The target was a DUF4168 domain-containing protein from Gracilimonas, or possibly one domain of it. The site lay almost entirely on its helices, where methionines and other hydrophobic side chains mingled with glutamines and glutamates.

Target sequence: MRYTFIVFLGLIFSTATVFAQQQQMPPQPEPLSPEEVTDEHLEKVSNVAKAGESIQKEAQEKMESIVDEVGMEFSRFQEIMMAQQNPQIAGQMELTSEEQKYLQEIQPKLMEVTQEINQKYMVKIEEEGLTVQRFQQITQAIQAHQVVAERFEKINNPDSEEDNENE

Starting binder, an 84-residue minibinder: EEEEEEEAIIEELEFLLRIFKDLYFVFQVIKKRAARKKKKKKKKHPDHHEDPEDEEEDKALYSFAMVLLFLSFIVHFFLSKLRQ

The two are predicted to dock like this:
Amino acid sequence: MRYTFIVFLGLIFSTATVFAQQQQMPPQPEPLSPEEVTDEHLEKVSNVAKAGESIQKEAQEKMESIVDEVGMEFSRFQEIMMAQQNPQIAGQMELTSEEQKYLQEIQPKLMEVTQEINQKYMVKIEEEGLTVQRFQQITQAIQAHQVVAERFEKINNPDSEEDNENE
Amino acid sequence: EEEEEEEAIIEELEFLLRIFKDLYFVFQVIKKRAARKKKKKKKKHPDHHEDPEDEEEDKALYSFAMVLLFLSFIVHFFLSKLRQ
């Protein structure tokens, strides 16, 4: 199932003979300039992000269930994940043999959840009429240009235009 | 052979990680604007009633952060195992 999913994505984005050993990822798209970003672009990105609220909540619930099913306390699993993000703690984290076994058991199930949410995002991006490359160009523009980020904020909070400053 | 399949999976996960980082940033921008606006209202009305909408937005941002952290964990954990 995972391999079928990967091959399917490779077919969509590949114009060359697929050679798994030397497969090149497409270069990350360049951000659009502020002048190239339209309000319609920003609305579409906003719609994808807002749809992501339910996608991410569902993913979190599935991941918690997977951890619970193998018998690992979710608080301990969170501790392990957070230690990976903090080098001071990561070097002191000691995993028991049982914990290492649980992590290996859950890994393929967690990867399936990740691929599932990726598919849901790809569907939503396509429904908005964007390619993945264009979506990335727009999100990169929001990150690269403060003026674009401010425009994006305004679209997501339209009531800020008039009455918030008068209170 | 198995290495080639694992490397393709890892490349897919790294691609997803980039997309999810972008989504997390975009959602943070949405969340920060709302939070800044609510701080501004709190300063003007310090006895302002607690808003259930704030709690829902905090949970959504937490879910995004958790999934992103989770994906990053998967990538880094299994990359280090495979690169021995």

The binder's first helix ran past the target's Met111, Tyr121, Phe135 and Phe152, while its second met Gln56, Met63, Met81 and Leu110. All structures and effects on binding here were computed, not measured in a laboratory. A script chose the mutations, making each mutant from the best design so far, the incumbent. Mutations always refer to binder positions.

## L23F

Leu23, in the binder's first helix, rested against the target's Tyr121 and Phe135. With L23F, predicted binding dropped. The phenylalanine kept both neighbors and also reached the target's Val48, so the contacts alone did not explain the loss. A rigid ring may have fitted this space less comfortably than leucine.

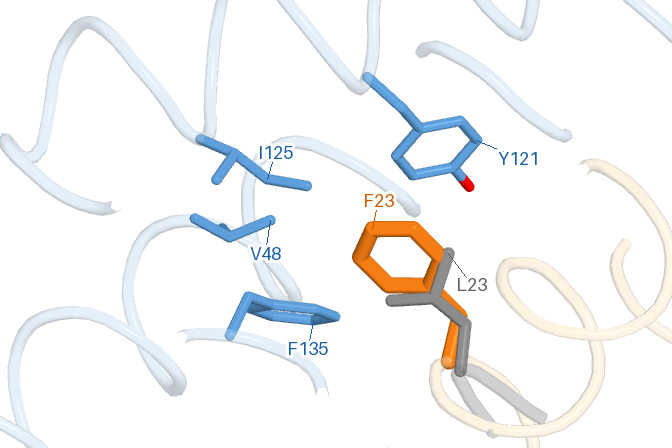
L23F beside the target's Val48, Tyr121 and Phe135, with the old side chain in gray, the new one in orange and target residues in blue. Here and below, any dashes link polar atoms that lie close in one sampled model; the text goes by what most predictions agree on, which may be fewer bonds.

## L16Q/I19L

In the same helix, Leu16 touched the target's Thr114 and Asn118, and Ile19 touched its Gln136. According to the prediction, this mutant bound better than the starting design, and it became the incumbent.

Gln16 hydrogen-bonded to Thr114 while staying against Asn118, and Leu19 now met Phe135. As the binder resettled, its Phe15 reached the target's Met122 and its Phe27 reached Ala49. Pairing an amide with polar neighbors and a leucine with an aromatic ring made chemical sense, though neither mutation was tested alone.

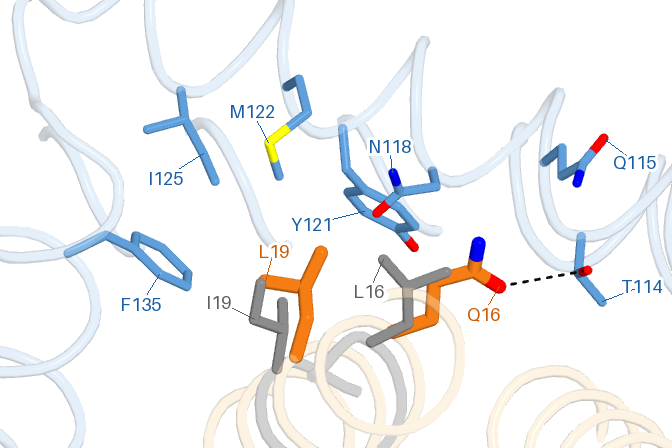
L16Q/I19L with the target's Thr114, Asn118, Tyr121 and Phe135.

## V75W

Val75, in the binder's second helix, had no steady partner on the target. The computed verdict on V75W was neutral for binding, and it was not kept. The tryptophan only grazed the target's Gln23. Elsewhere, binder Lys31 gained a salt bridge to target Glu53 while Gln16 lost its hydrogen bond, changes that may have offset each other.

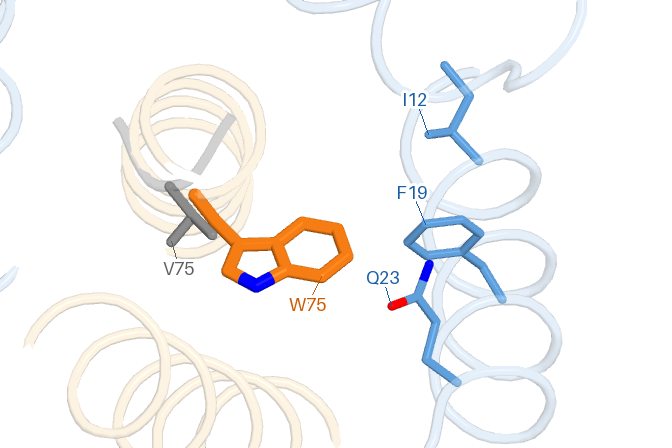
V75W near the target's Ile12, Phe19 and Gln23.

## E14H

Glu14, in the binder's first helix, made no lasting contact with the target. Predicted binding stayed about level with E14H, leaving the incumbent in place. Histidine found no partner either, although a shift brought binder Val67 against target Met63. The negative charge at position 14 appeared dispensable.

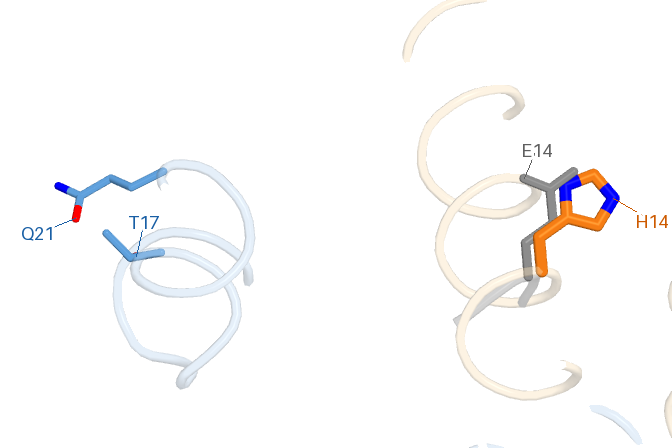
E14H near the target's Thr17 and Gln21.

## L13R/F77L

The binder's Leu13 lay against the target's Met111, while its Phe77, in the second helix, had no steady contact. This mutant was predicted to bind far worse than the incumbent and was dropped.

It could not be placed on the target with confidence, so there were no reliable new contacts to read. A charged arginine may have suited the methionine poorly, but the smaller side chain at position 77 could also have contributed.

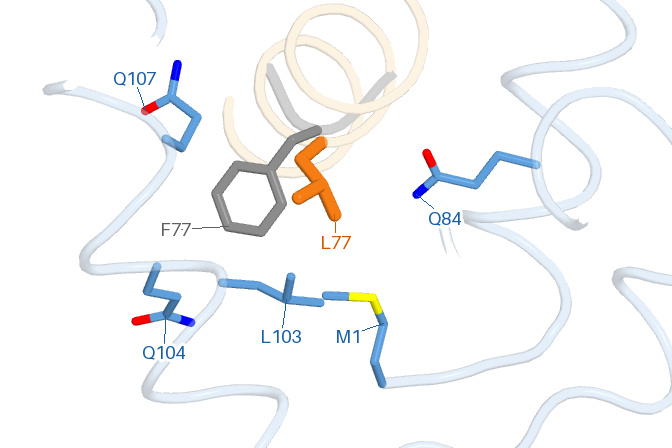
F77L, laid onto the earlier design's pose, near the target's Gln84, Leu103 and Gln107.

## L19E/S80D

Binder Leu19 sat against the target's Phe135, and Ser80, near the binder's end, had no regular partner. The modelled effect of L19E/S80D was destabilizing for binding, so the incumbent stood.

Glu19 only brushed the target's Asn118, Val132 and Gln136, and Asp80 found nothing to hold. Binder Phe15 slid from Met122 and Val132 to Gln136, and the Gln16 hydrogen bond disappeared. Putting a charge in a hydrophobic patch was the likelier culprit, though the pairing left that unproven.

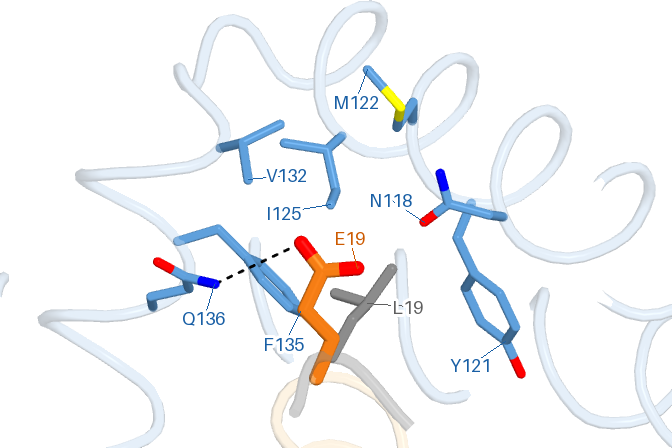
L19E among the target's Asn118, Val132, Phe135 and Gln136.

## L23P

The binder's Leu23 still lay against the target's Tyr121 and Phe135. Given L23P, predicted binding fell sharply, and the mutant was discarded. No trustworthy arrangement of the complex emerged. Proline lacks the backbone amide hydrogen that a helix relies on, so it probably distorted the helix while also removing leucine's packing.

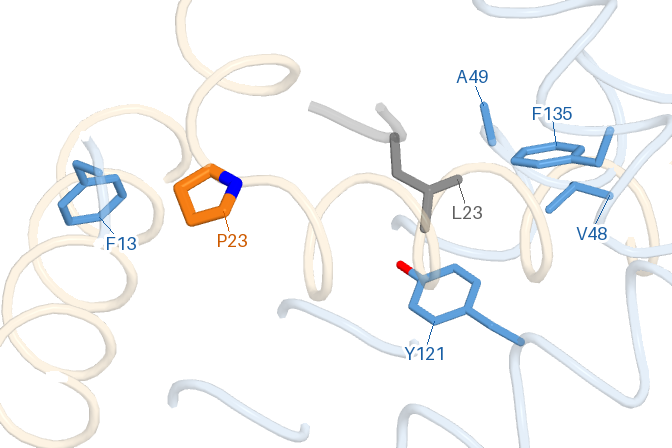
L23P, laid onto the earlier design's pose, beside the target's Tyr121 and Phe135.

## E14P/V67I

Binder Glu14 had no steady contact, while Val67, in the second helix, touched the target's Gln56 and Gln60. The prediction put this mutant's binding far below the incumbent's, and it went no further.

Pro14 stayed clear of the target, and Ile67 only skimmed Gln56, Ala59, Met63 and Ile117. The second helix picked up contacts, but the first lost its Phe15–Met122, Gln16–Thr114 and Phe27–Ala49 pairings with the target. Since histidine had been tolerated at position 14, backbone disruption by proline seemed plausible, although V67I could not be cleared.

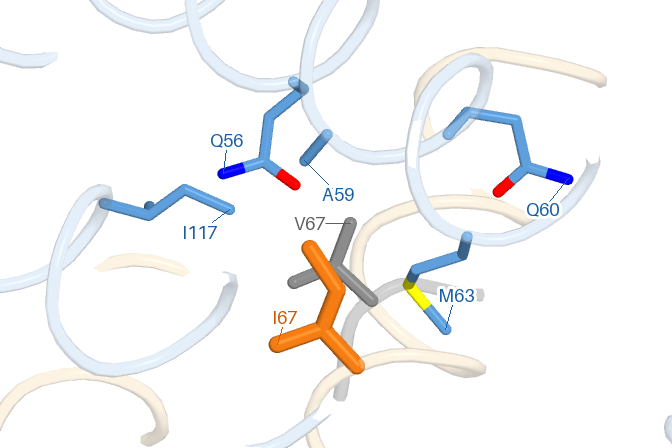
V67I with the target's Gln56, Ala59, Gln60, Met63 and Ile117.

## E14N/S72L

Neither Glu14 nor Ser72 of the binder engaged the target steadily. E14N/S72L came out neutral for predicted binding and was not carried forward.

Asn14 met the target's Met25, Leu72 met its Phe13 and Ala16, and binder Arg18 hydrogen-bonded to the backbone of target Pro26. These partners all lay in the target's N-terminal stretch, outside the helical site, and touching them apparently added little.

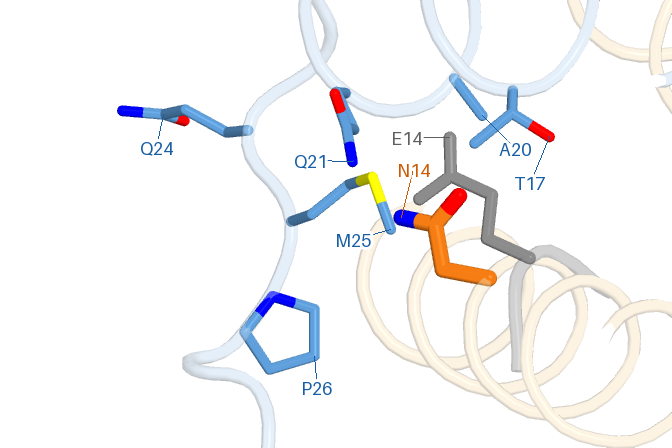
E14N near the target's Gln21, Gln24, Met25 and Pro26.

## A60P

Ala60, in the binder's second helix, had no steady target contact in the incumbent. With A60P, computed binding weakened, and the alanine stayed.

Pro60 did touch the target's Glu53, but binder Val67 moved from Gln60 to Met63, and Lys37 reached Glu162. The contacts offered no clear cause, and strain from another proline in a helix was a reasonable guess.

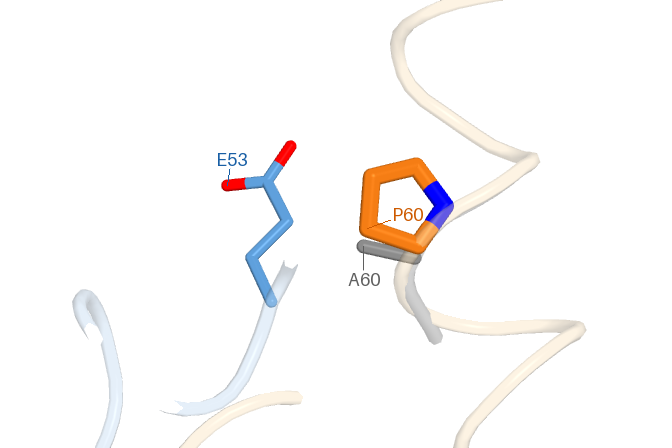
A60P beside the target's Glu53.

## F77W

The binder's Phe77 still lacked a steady partner. The F77W mutant was predicted to bind better than the incumbent, and it took over.

In a shifted pose, Trp77 nestled against the target's Met81, Gln84, Leu103 and Gln107. The larger indole probably spanned a gap that phenylalanine could not, and it suited a mixed lining of hydrophobic and amide side chains. Unlike the tryptophan at position 75, this one had a surface to settle on.

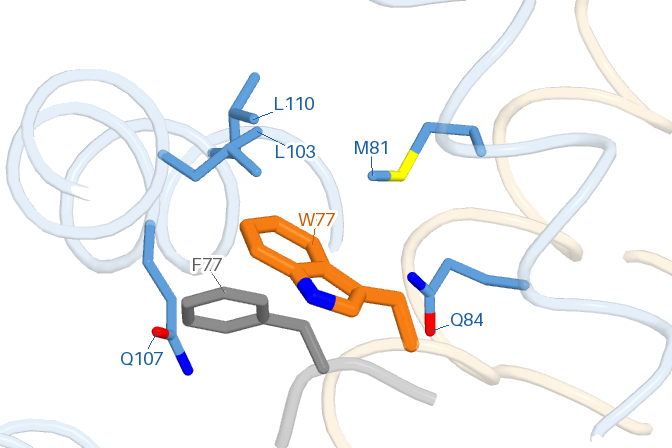
F77W with the target's Met81, Gln84, Leu103 and Gln107, the old binder laid onto the new pose.

## F27N

Phe27, in the binder's first helix, covered the target's Ala49 and Gln56. F27N was computed to be destabilizing for binding and was rejected.

Asn27 made only glancing contact with Ala49 and Glu53. Binder Phe20 traded Thr114 and Asn118 for Tyr121, and Leu68 left Gln56. The salt bridge from binder Lys31 to Glu53 reappeared but evidently did not compensate. A small polar side chain probably could not replace the ring's broad face.

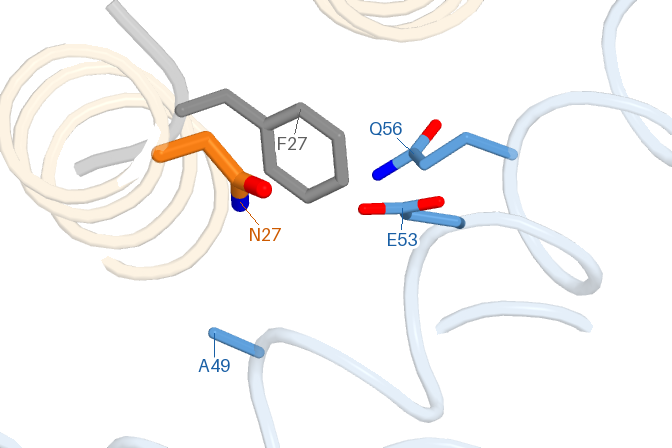
F27N with the target's Ala49, Glu53 and Gln56.

## I30V/R36Q

Farther along the binder's first helix, Ile30 touched the target's Phe152 and Asn156, and Arg36 grazed its Glu153. Predicted binding held roughly steady with I30V/R36Q, so the incumbent remained.

Val30 kept Phe152 and exchanged Asn156 for Ala49, while Gln36 had no steady contact. Binder Lys31 again paired with Glu53, and Phe64 lost Glu53 and Gln56. Valine seemed to preserve the hydrophobic contact that mattered.

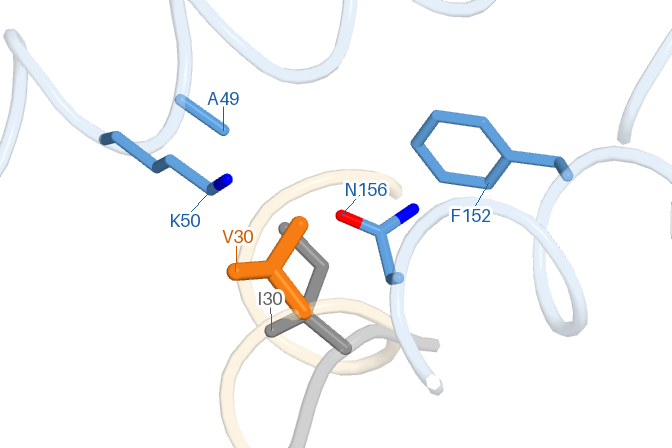
I30V among the target's Ala49, Phe152 and Asn156.

## L68A/F78L

In the binder's second helix, Leu68 lay against the target's Gln56 and Tyr121, and Phe78 against its Gln107, Leu110 and Met111. According to the prediction, this mutant bound better than the incumbent, which it replaced.

Ala68 scarcely reached Gln56, and Leu78 kept Gln107 and Met111. Meanwhile, the backbone of binder Phe64 hydrogen-bonded to Gln56, Ile74 met Met63, and Gln16 packed against Thr114. Trimming bulk may have let the helices seat more snugly, but the credit could not be divided between the mutations.

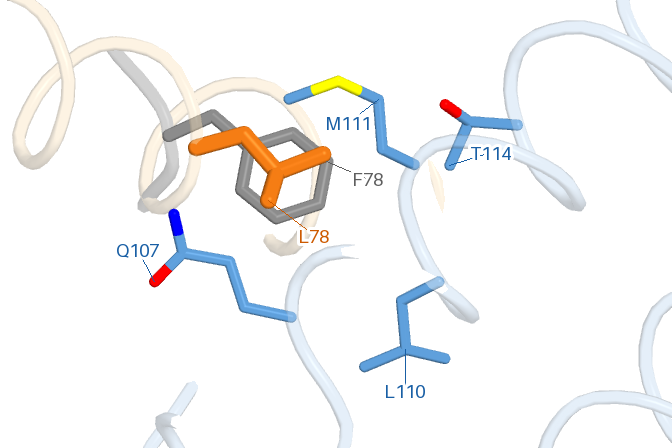
F78L with the target's Gln107, Leu110, Met111 and Thr114.

## D22S/P52E

Binder Asp22 rested on the target's Thr139 and hydrogen-bonded to its Gln143, while Pro52, in the second helix, had no steady contact. The predicted effect on binding was neutral, and neither mutation was kept.

Ser22 only brushed Gln136 and Thr139, and Glu52 found no partner. The hydrogen bond was perhaps worth little, as is common where water competes, or removing the proline may have masked its loss.

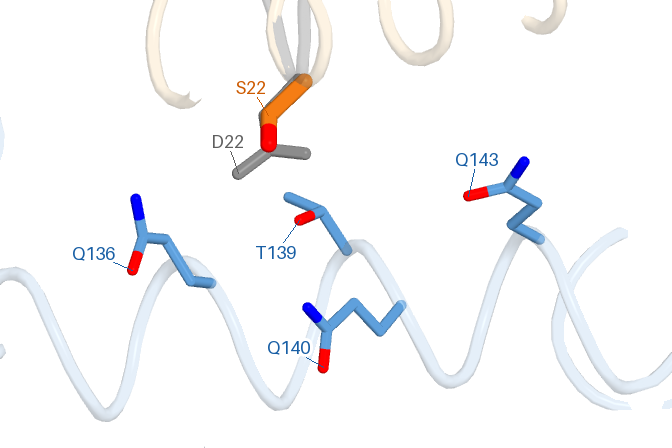
D22S near the target's Gln136, Thr139 and Gln143.

## E14K/F27L

Binder Glu14 remained without a partner, and Phe27 now lay across the target's Ala49, Gly52 and Gln56. With E14K/F27L, predicted binding declined, and the incumbent held.

Lys14 reached the target's Phe19 and Gln22, while Leu27 settled on Glu53 instead of the ring's former patch. Despite some new packing along the first helix, Phe15 lost Asn118 and Met122, and Gln16 lost its hydrogen bond. Alongside F27N, this suggested that position 27 needed its ring, although the lysine might have shared the blame.

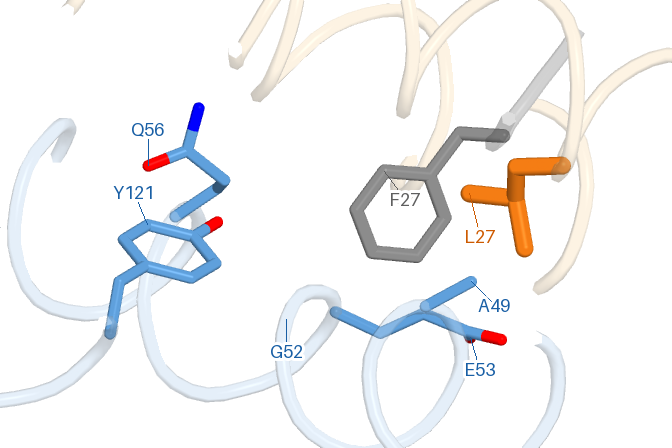
F27L with the target's Ala49, Gly52, Glu53 and Gln56.

## What the target favored

The overall best design carried L16Q/I19L/L68A/F77W/F78L. It was predicted to bind far better than the starting design, with a confidently modelled interface.

Final sequence: EEEEEEEAIIEELEFQLRLFKDLYFVFQVIKKRAARKKKKKKKKHPDHHEDPEDEEEDKALYSFAMVALFLSFIVHWLLSKLRQ

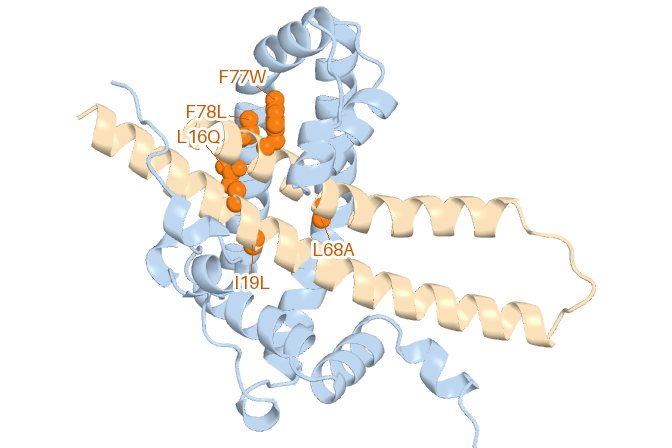
The whole final complex, with the target in pale blue, the binder in pale orange and side chains that differ from the start as orange spheres.

Along the binder's first helix, the predictions favored leucines at 19 and 23 against the target's Phe135, with Leu23 also on Tyr121, and phenylalanine at 27 over Ala49, Gly52 and Gln56. Glutamine at 16, facing Thr114, arrived together with Leu19. Binder Phe15, Phe20 and Val26 supplied further packing but were never varied.

Along the second helix, the clearest preference was tryptophan at 77, against the target's Met81, Gln84, Leu103 and Gln107, with the smaller Ala68 and Leu78 favored as a pair. The untested Phe70, Phe73 and Ile74 covered the target's methionine-rich surface around Met81.

The predictions argued against prolines within the binder's helices, extra bulk at 23 and loss of the ring at 27. Less certainly, they disfavored charges at the hydrophobic positions 13 and 19. New contacts with the target's N-terminal stretch brought no predicted gain, whereas the favored designs improved their fit to the helical site itself.